Mutating a helical minibinder against a YgjP-like metallopeptidase domain

The surface covered by this binder belongs to a YgjP-like metallopeptidase domain-containing protein from Clostridioides difficile. It brings together the target's N-terminal helix, a helix-and-loop stretch from the middle of the chain, and the C-terminal tail, and it mixes nonpolar side chains with charged ones. The 79-residue binder lays two helices across it. Every structure and every judgment of binding here comes from computational prediction rather than measurement.

Target sequence: MKDILKKWYKSESEKIVIEKLQKLKNKSEIMNSLTPACIKVKEQNKRWGSCTSKGNIYINSKISMTRPKSIEYILVHEFSHLVHMNHSKEFYKFVGRIMPSYKEEEVWLKNNSYKLKL

Starting binder sequence: QAAPPFTKEEREEIEEIIFFFARRIARTLRRLNEVDGDGGAGSSEEREELLEELYQITRQMMSFLAFVDREYERARRRR

Each mutant is compared with the parent sequence, meaning the best design so far, and replaces it only if predicted to be better.

1. Phe64Leu alters a residue of binder helix 2 whose ring rests against target Leu5 and Trp8. With this mutation, the binder is predicted to bind the target far more strongly. Leu64 touches only Trp8, while binder Ile14 now reaches target Leu5, binder Glu13 hydrogen-bonds to target Tyr9, and binder Phe6 and Glu10 leave target Met1. The smaller side chain probably lets helix 1 settle better against the target. This mutant becomes the parent sequence.

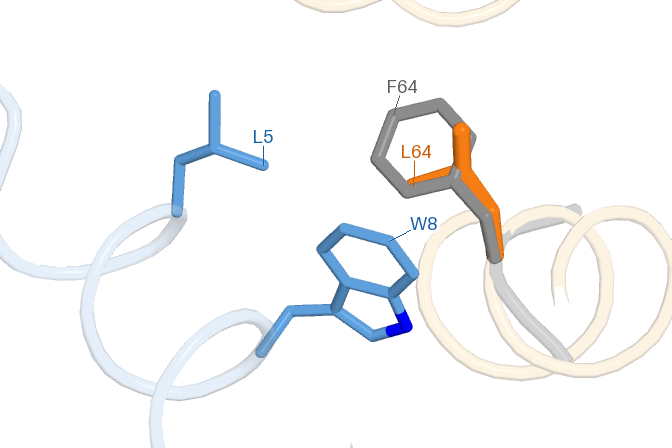
Phe64Leu, with the old side chain in gray, the new one in orange, and target Leu5 and Trp8 in blue. Throughout, dashed lines are the polar contacts of just the one model drawn; the text goes by what most predictions agree on, which may be fewer bonds.

2. Glu13Gln removes the charge from a helix 1 residue that touches target Leu5 and Tyr9 and hydrogen-bonds to the latter. The predicted binding outlook is negative. Gln13 stays against Leu5 but loses Tyr9 altogether, perhaps because an amide is a weaker acceptor than a carboxylate for the tyrosine hydroxyl.

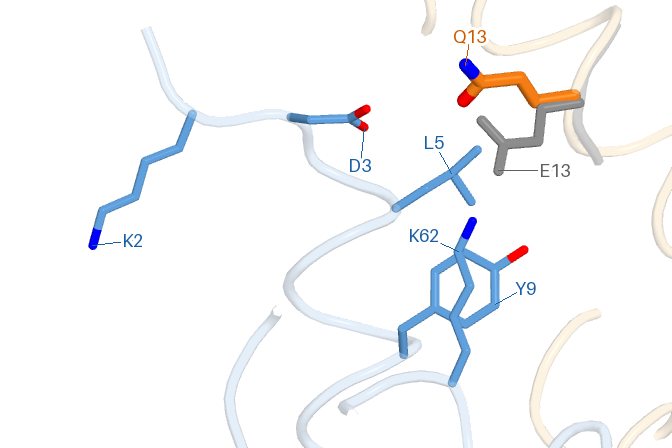
Glu13Gln, shown with target Leu5, Tyr9 and Lys62.

3. Gln56Leu replaces a helix 2 amide that hydrogen-bonds to the backbone of target Thr66 and lies against Pro68. The mutant is expected to bind on par with the parent sequence. Leucine gives up the hydrogen bond, keeps Pro68 and adds target Ile16, while binder Arg24 picks up the Thr66 backbone. The gains plausibly offset the loss.

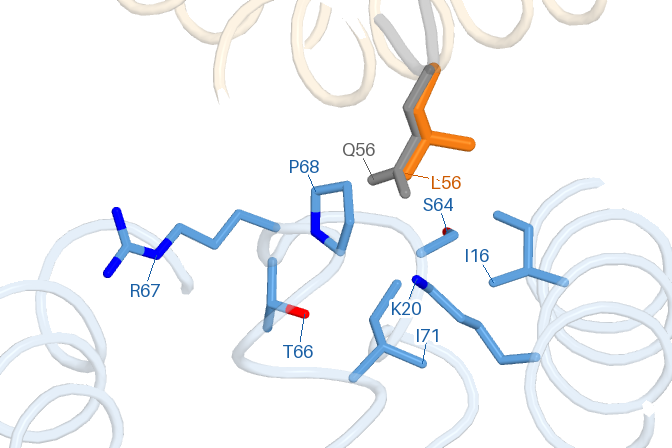
Gln56Leu, shown with target Ile16, Thr66 and Pro68.

4. Phe21Tyr adds a hydroxyl to a helix 1 ring that contacts target Met65. The computed affinity of this variant roughly matches that of the parent sequence. Tyr21 keeps the same contact, and its hydroxyl finds no partner on the target, so the ring appears to do the same job in either form.

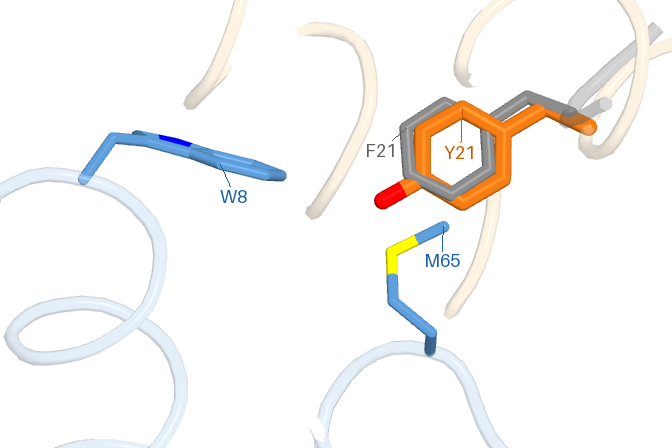
Phe21Tyr, shown with target Trp8 and Met65.

5. Arg24Ser shortens a helix 1 side chain that hydrogen-bonds to the backbone of target Met65. So altered, the binder is predicted to bind about as strongly as before. Serine makes no lasting contact, and the binder shifts on the target: its Glu13 gains a salt bridge to target Lys62, while its Glu52 loses one to target Lys20. The rearrangement may compensate for the missing arginine.

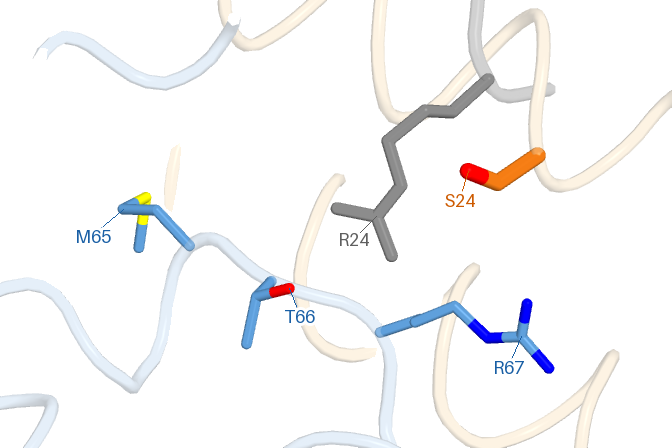
Arg24Ser, shown with target Met65, Thr66 and Arg67.

6. Phe67Tyr modifies a helix 2 ring that sits among target Ile4, Leu5 and Trp8. The modelled outlook for binding is unfavorable. Tyr67 retains Ile4 and Trp8 and even hydrogen-bonds to the Ile4 backbone, but it loses Leu5. The new bond probably does not repay the cost of drawing a hydroxyl out of water and disturbing a nonpolar fit.

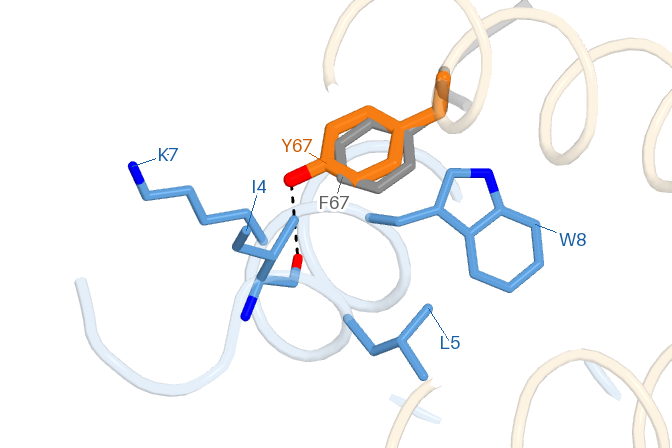
Phe67Tyr, shown with target Ile4, Leu5, Lys7 and Trp8.

7. Gln60Leu replaces a helix 2 residue that touches target Ile16 and Ser64 and hydrogen-bonds to the Ser64 backbone. The mutant is predicted to be a better binder than the parent sequence. Leu60 fits against target Glu12, Ile16 and Ser64. Binder Gln56 takes over the bond to Ser64 and reaches Ile16, and binder Glu13 forms a salt bridge with target Lys62. The likely advantage is that nonpolar surface is buried while a neighbor keeps the target backbone satisfied. The parent sequence is now Phe64Leu+Gln60Leu.

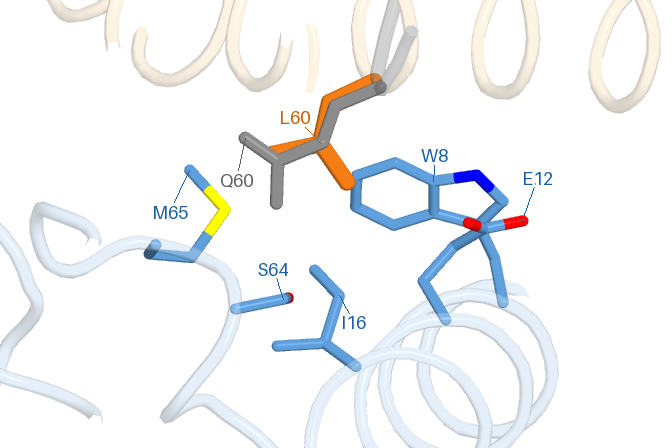
Gln60Leu, shown with target Glu12, Ile16 and Ser64.

8. Glu13Gln is made in the new parent sequence, where the glutamate pairs with target Lys62 as well as contacting Leu5 and Tyr9. The variant's computed affinity is lower. Gln13 retains only Leu5. Losing the salt bridge may contribute, but the loss common to both backgrounds is Tyr9, which makes that interaction the likelier explanation.

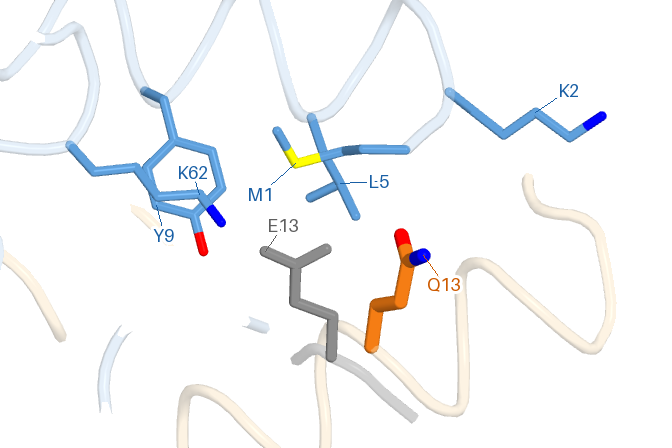
Glu13Gln, shown with target Met1, Lys2, Leu5, Tyr9 and Lys62.

9. Phe67Tyr is also made in this background, where the ring still meets target Ile4, Leu5 and Trp8. With tyrosine here, the binder is predicted to bind less strongly. Again a hydrogen bond to the Ile4 backbone appears and the Leu5 contact disappears; this time binder Glu13 also parts from target Lys62. The repetition suggests that this patch prefers a wholly nonpolar ring.

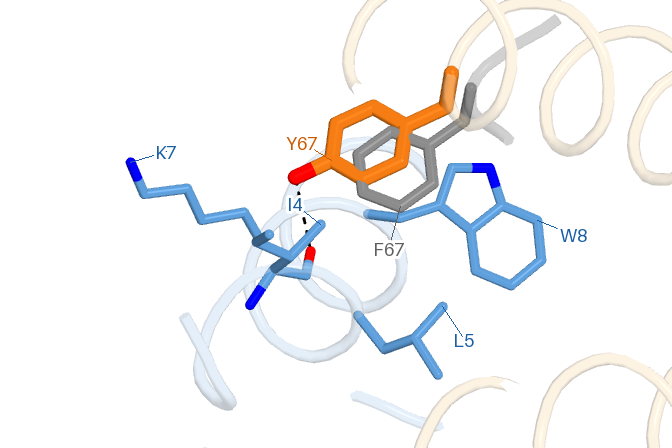
Phe67Tyr, with target Ile4, Leu5, Lys7 and Trp8 drawn alongside.

10. Val68Ala trims a helix 2 residue that has no persistent contact with the target. The predicted binding outlook is neutral. Alanine makes none either, and although binder Thr7 now touches target Met1, position 68 seems to lie outside the working interface.

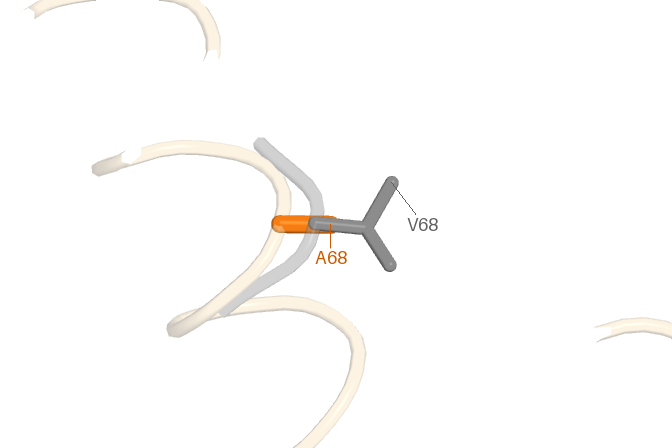
Val68Ala, with no target residue near enough to be drawn.

11. Arg59Met removes the positive charge from a helix 2 residue that forms a salt bridge with target Glu19. The mutant is expected to be about as good a binder as the parent sequence. Met59 finds no stable partner on the target. The bridge may be worth little, as is common when water competes for both charges.

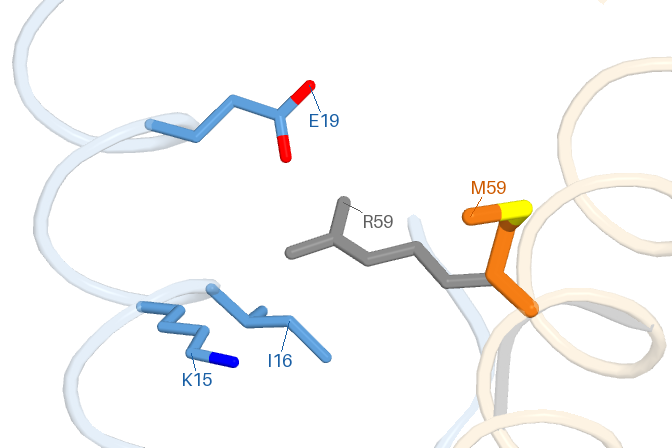
Arg59Met, shown with target Lys15, Ile16 and Glu19.

12. Ile17Glu puts a charge at a helix 1 position that lies against target Tyr9 and Met65. Predicted affinity falls relative to the parent sequence. Glu17 hydrogen-bonds to Tyr9 and pairs with target Lys117, but it leaves Met65, and binder Glu13 loses both Tyr9 and target Lys62. The new carboxylate appears to displace an existing one from its partners while sacrificing a nonpolar contact.

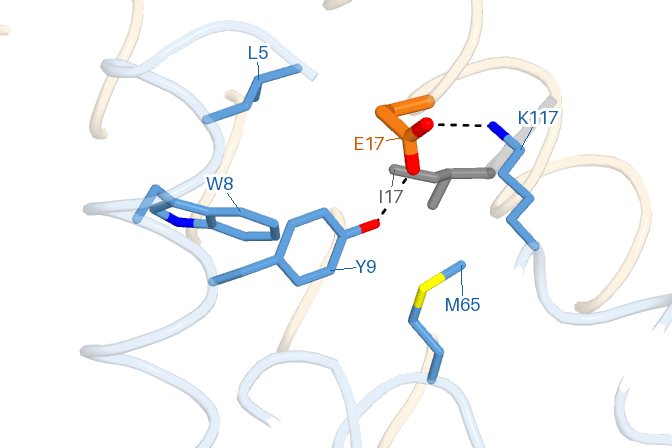
Ile17Glu, shown with target Tyr9, Met65 and Lys117.

13. Glu71Asp takes one methylene from a helix 2 side chain that leans on target Ile4. With this change, the binder is predicted to bind far less strongly. Asp71 has no sustained contact with the target, and binder Glu13 loses its bridge to target Lys62. Since the charge is unchanged, reach probably matters, and aspartate's lower helix propensity may add to the cost. The contacts alone hardly explain so large an effect.

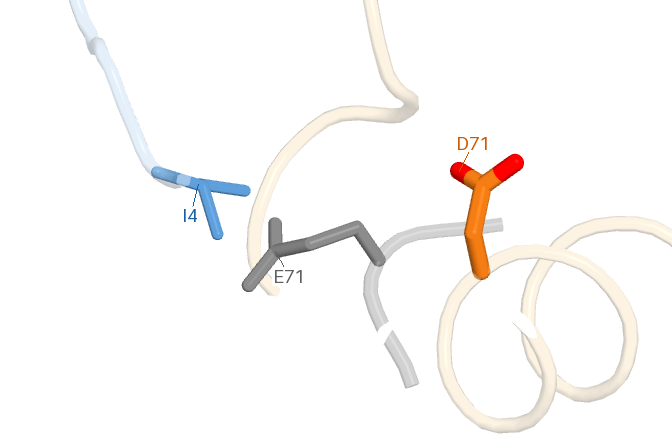
Glu71Asp, shown with target Ile4.

14. Glu10Lys reverses the charge of a helix 1 residue that touches target Lys2 and Leu5 and hydrogen-bonds to the backbone of Ile4 and Leu5. The computed binding outlook is strongly negative. Lys10 keeps the Leu5 contact and forms a salt bridge with target Asp3, but the backbone bonds vanish, and binder Glu13 loses its close fit with target Tyr9 and its bridge to Lys62. The first turn of a helix exposes backbone NH groups, so Glu10 probably caps the target helix by accepting hydrogen bonds, which a lysine side chain cannot do.

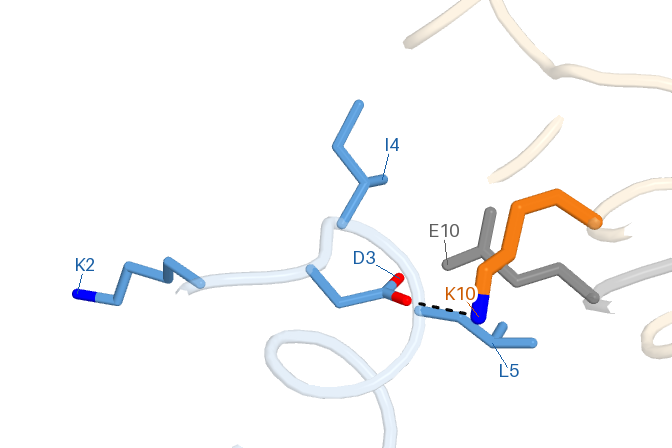
Glu10Lys, shown with target Lys2, Asp3, Ile4 and Leu5.

15. Arg59Asn substitutes a short amide for the arginine paired with target Glu19. The mutant is predicted to bind on a level with the parent sequence. Asn59 does not engage the target, and the salt bridge from binder Glu49 to target Lys69 also lapses. Together with the methionine result, this suggests that the Glu19 pairing is dispensable.

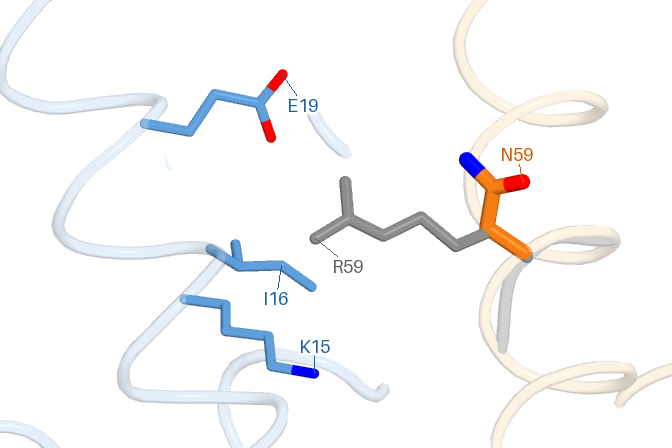
Arg59Asn, shown with target Lys15, Ile16 and Glu19.

16. Ile17Val shortens the branched helix 1 side chain that contacts target Tyr9 and Met65. The variant's modelled affinity is close to that of the parent sequence. Val17 loses Tyr9 but keeps Met65 and, unlike glutamate, leaves binder Glu13 with its partners. Nonpolar character seems to matter more here than exact size.

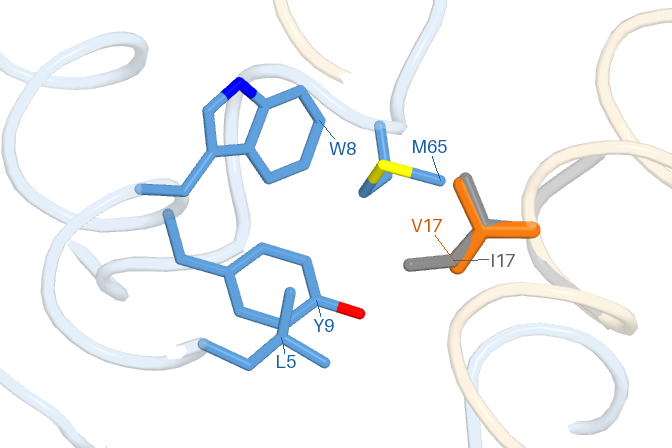
Ile17Val, shown with target Leu5, Trp8, Tyr9 and Met65.

17. Ser63Ala removes a helix 2 hydroxyl that hydrogen-bonds to target Trp8 and Glu12. With alanine here, the binder is predicted to bind less strongly. Ala63 touches Glu12 but can form neither bond. Serine probably suits the site because its small hydroxyl can both accept from the indole NH and donate to the carboxylate.

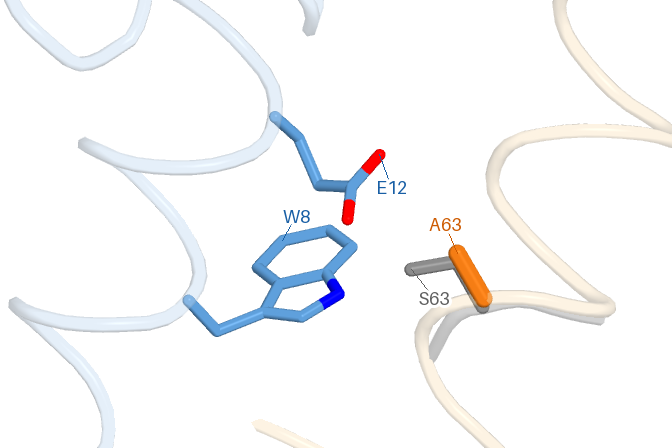
Ser63Ala, shown with target Trp8 and Glu12.

The best design overall is Phe64Leu+Gln60Leu. It is predicted to bind far better than the starting binder, and its interface is modelled with confidence.

Final binder sequence: QAAPPFTKEEREEIEEIIFFFARRIARTLRRLNEVDGDGGAGSSEEREELLEELYQITRLMMSLLAFVDREYERARRRR

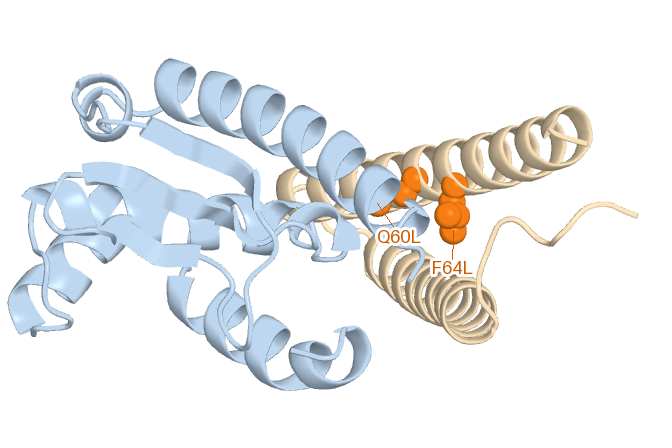
The final complex, with the target in pale blue, the binder in pale orange, and the changed binder side chains Leu60 and Leu64 as orange spheres.

The predictions favor a binder that meets the target's N-terminal helix with well-fitted nonpolar side chains. On binder helix 2, that means leucine at 64 against target Trp8, leucine at 60 against target Glu12, Ile16 and Ser64, and phenylalanine at 67 over target Ile4, Leu5 and Trp8. On helix 1, either isoleucine or valine at 17 serves against target Met65.

They also favor a few precisely placed polar residues on the binder: Glu10 at the exposed backbone where the target helix begins, Glu13 at target Tyr9 and Lys62, Ser63 between target Trp8 and Glu12, and Glu71, long enough to reach target Ile4. Binder positions 21, 24, 56, 59 and 68 tolerate the substitutions tried.

The changes most disfavored by the predictions are reversing the charge at binder position 10 and shortening the side chain at 71, followed by neutralizing 13, placing an acid at 17, removing the hydroxyl at 63 and adding one at 67. On this surface, a new hydrogen bond or salt bridge should be weighed against the contacts it displaces.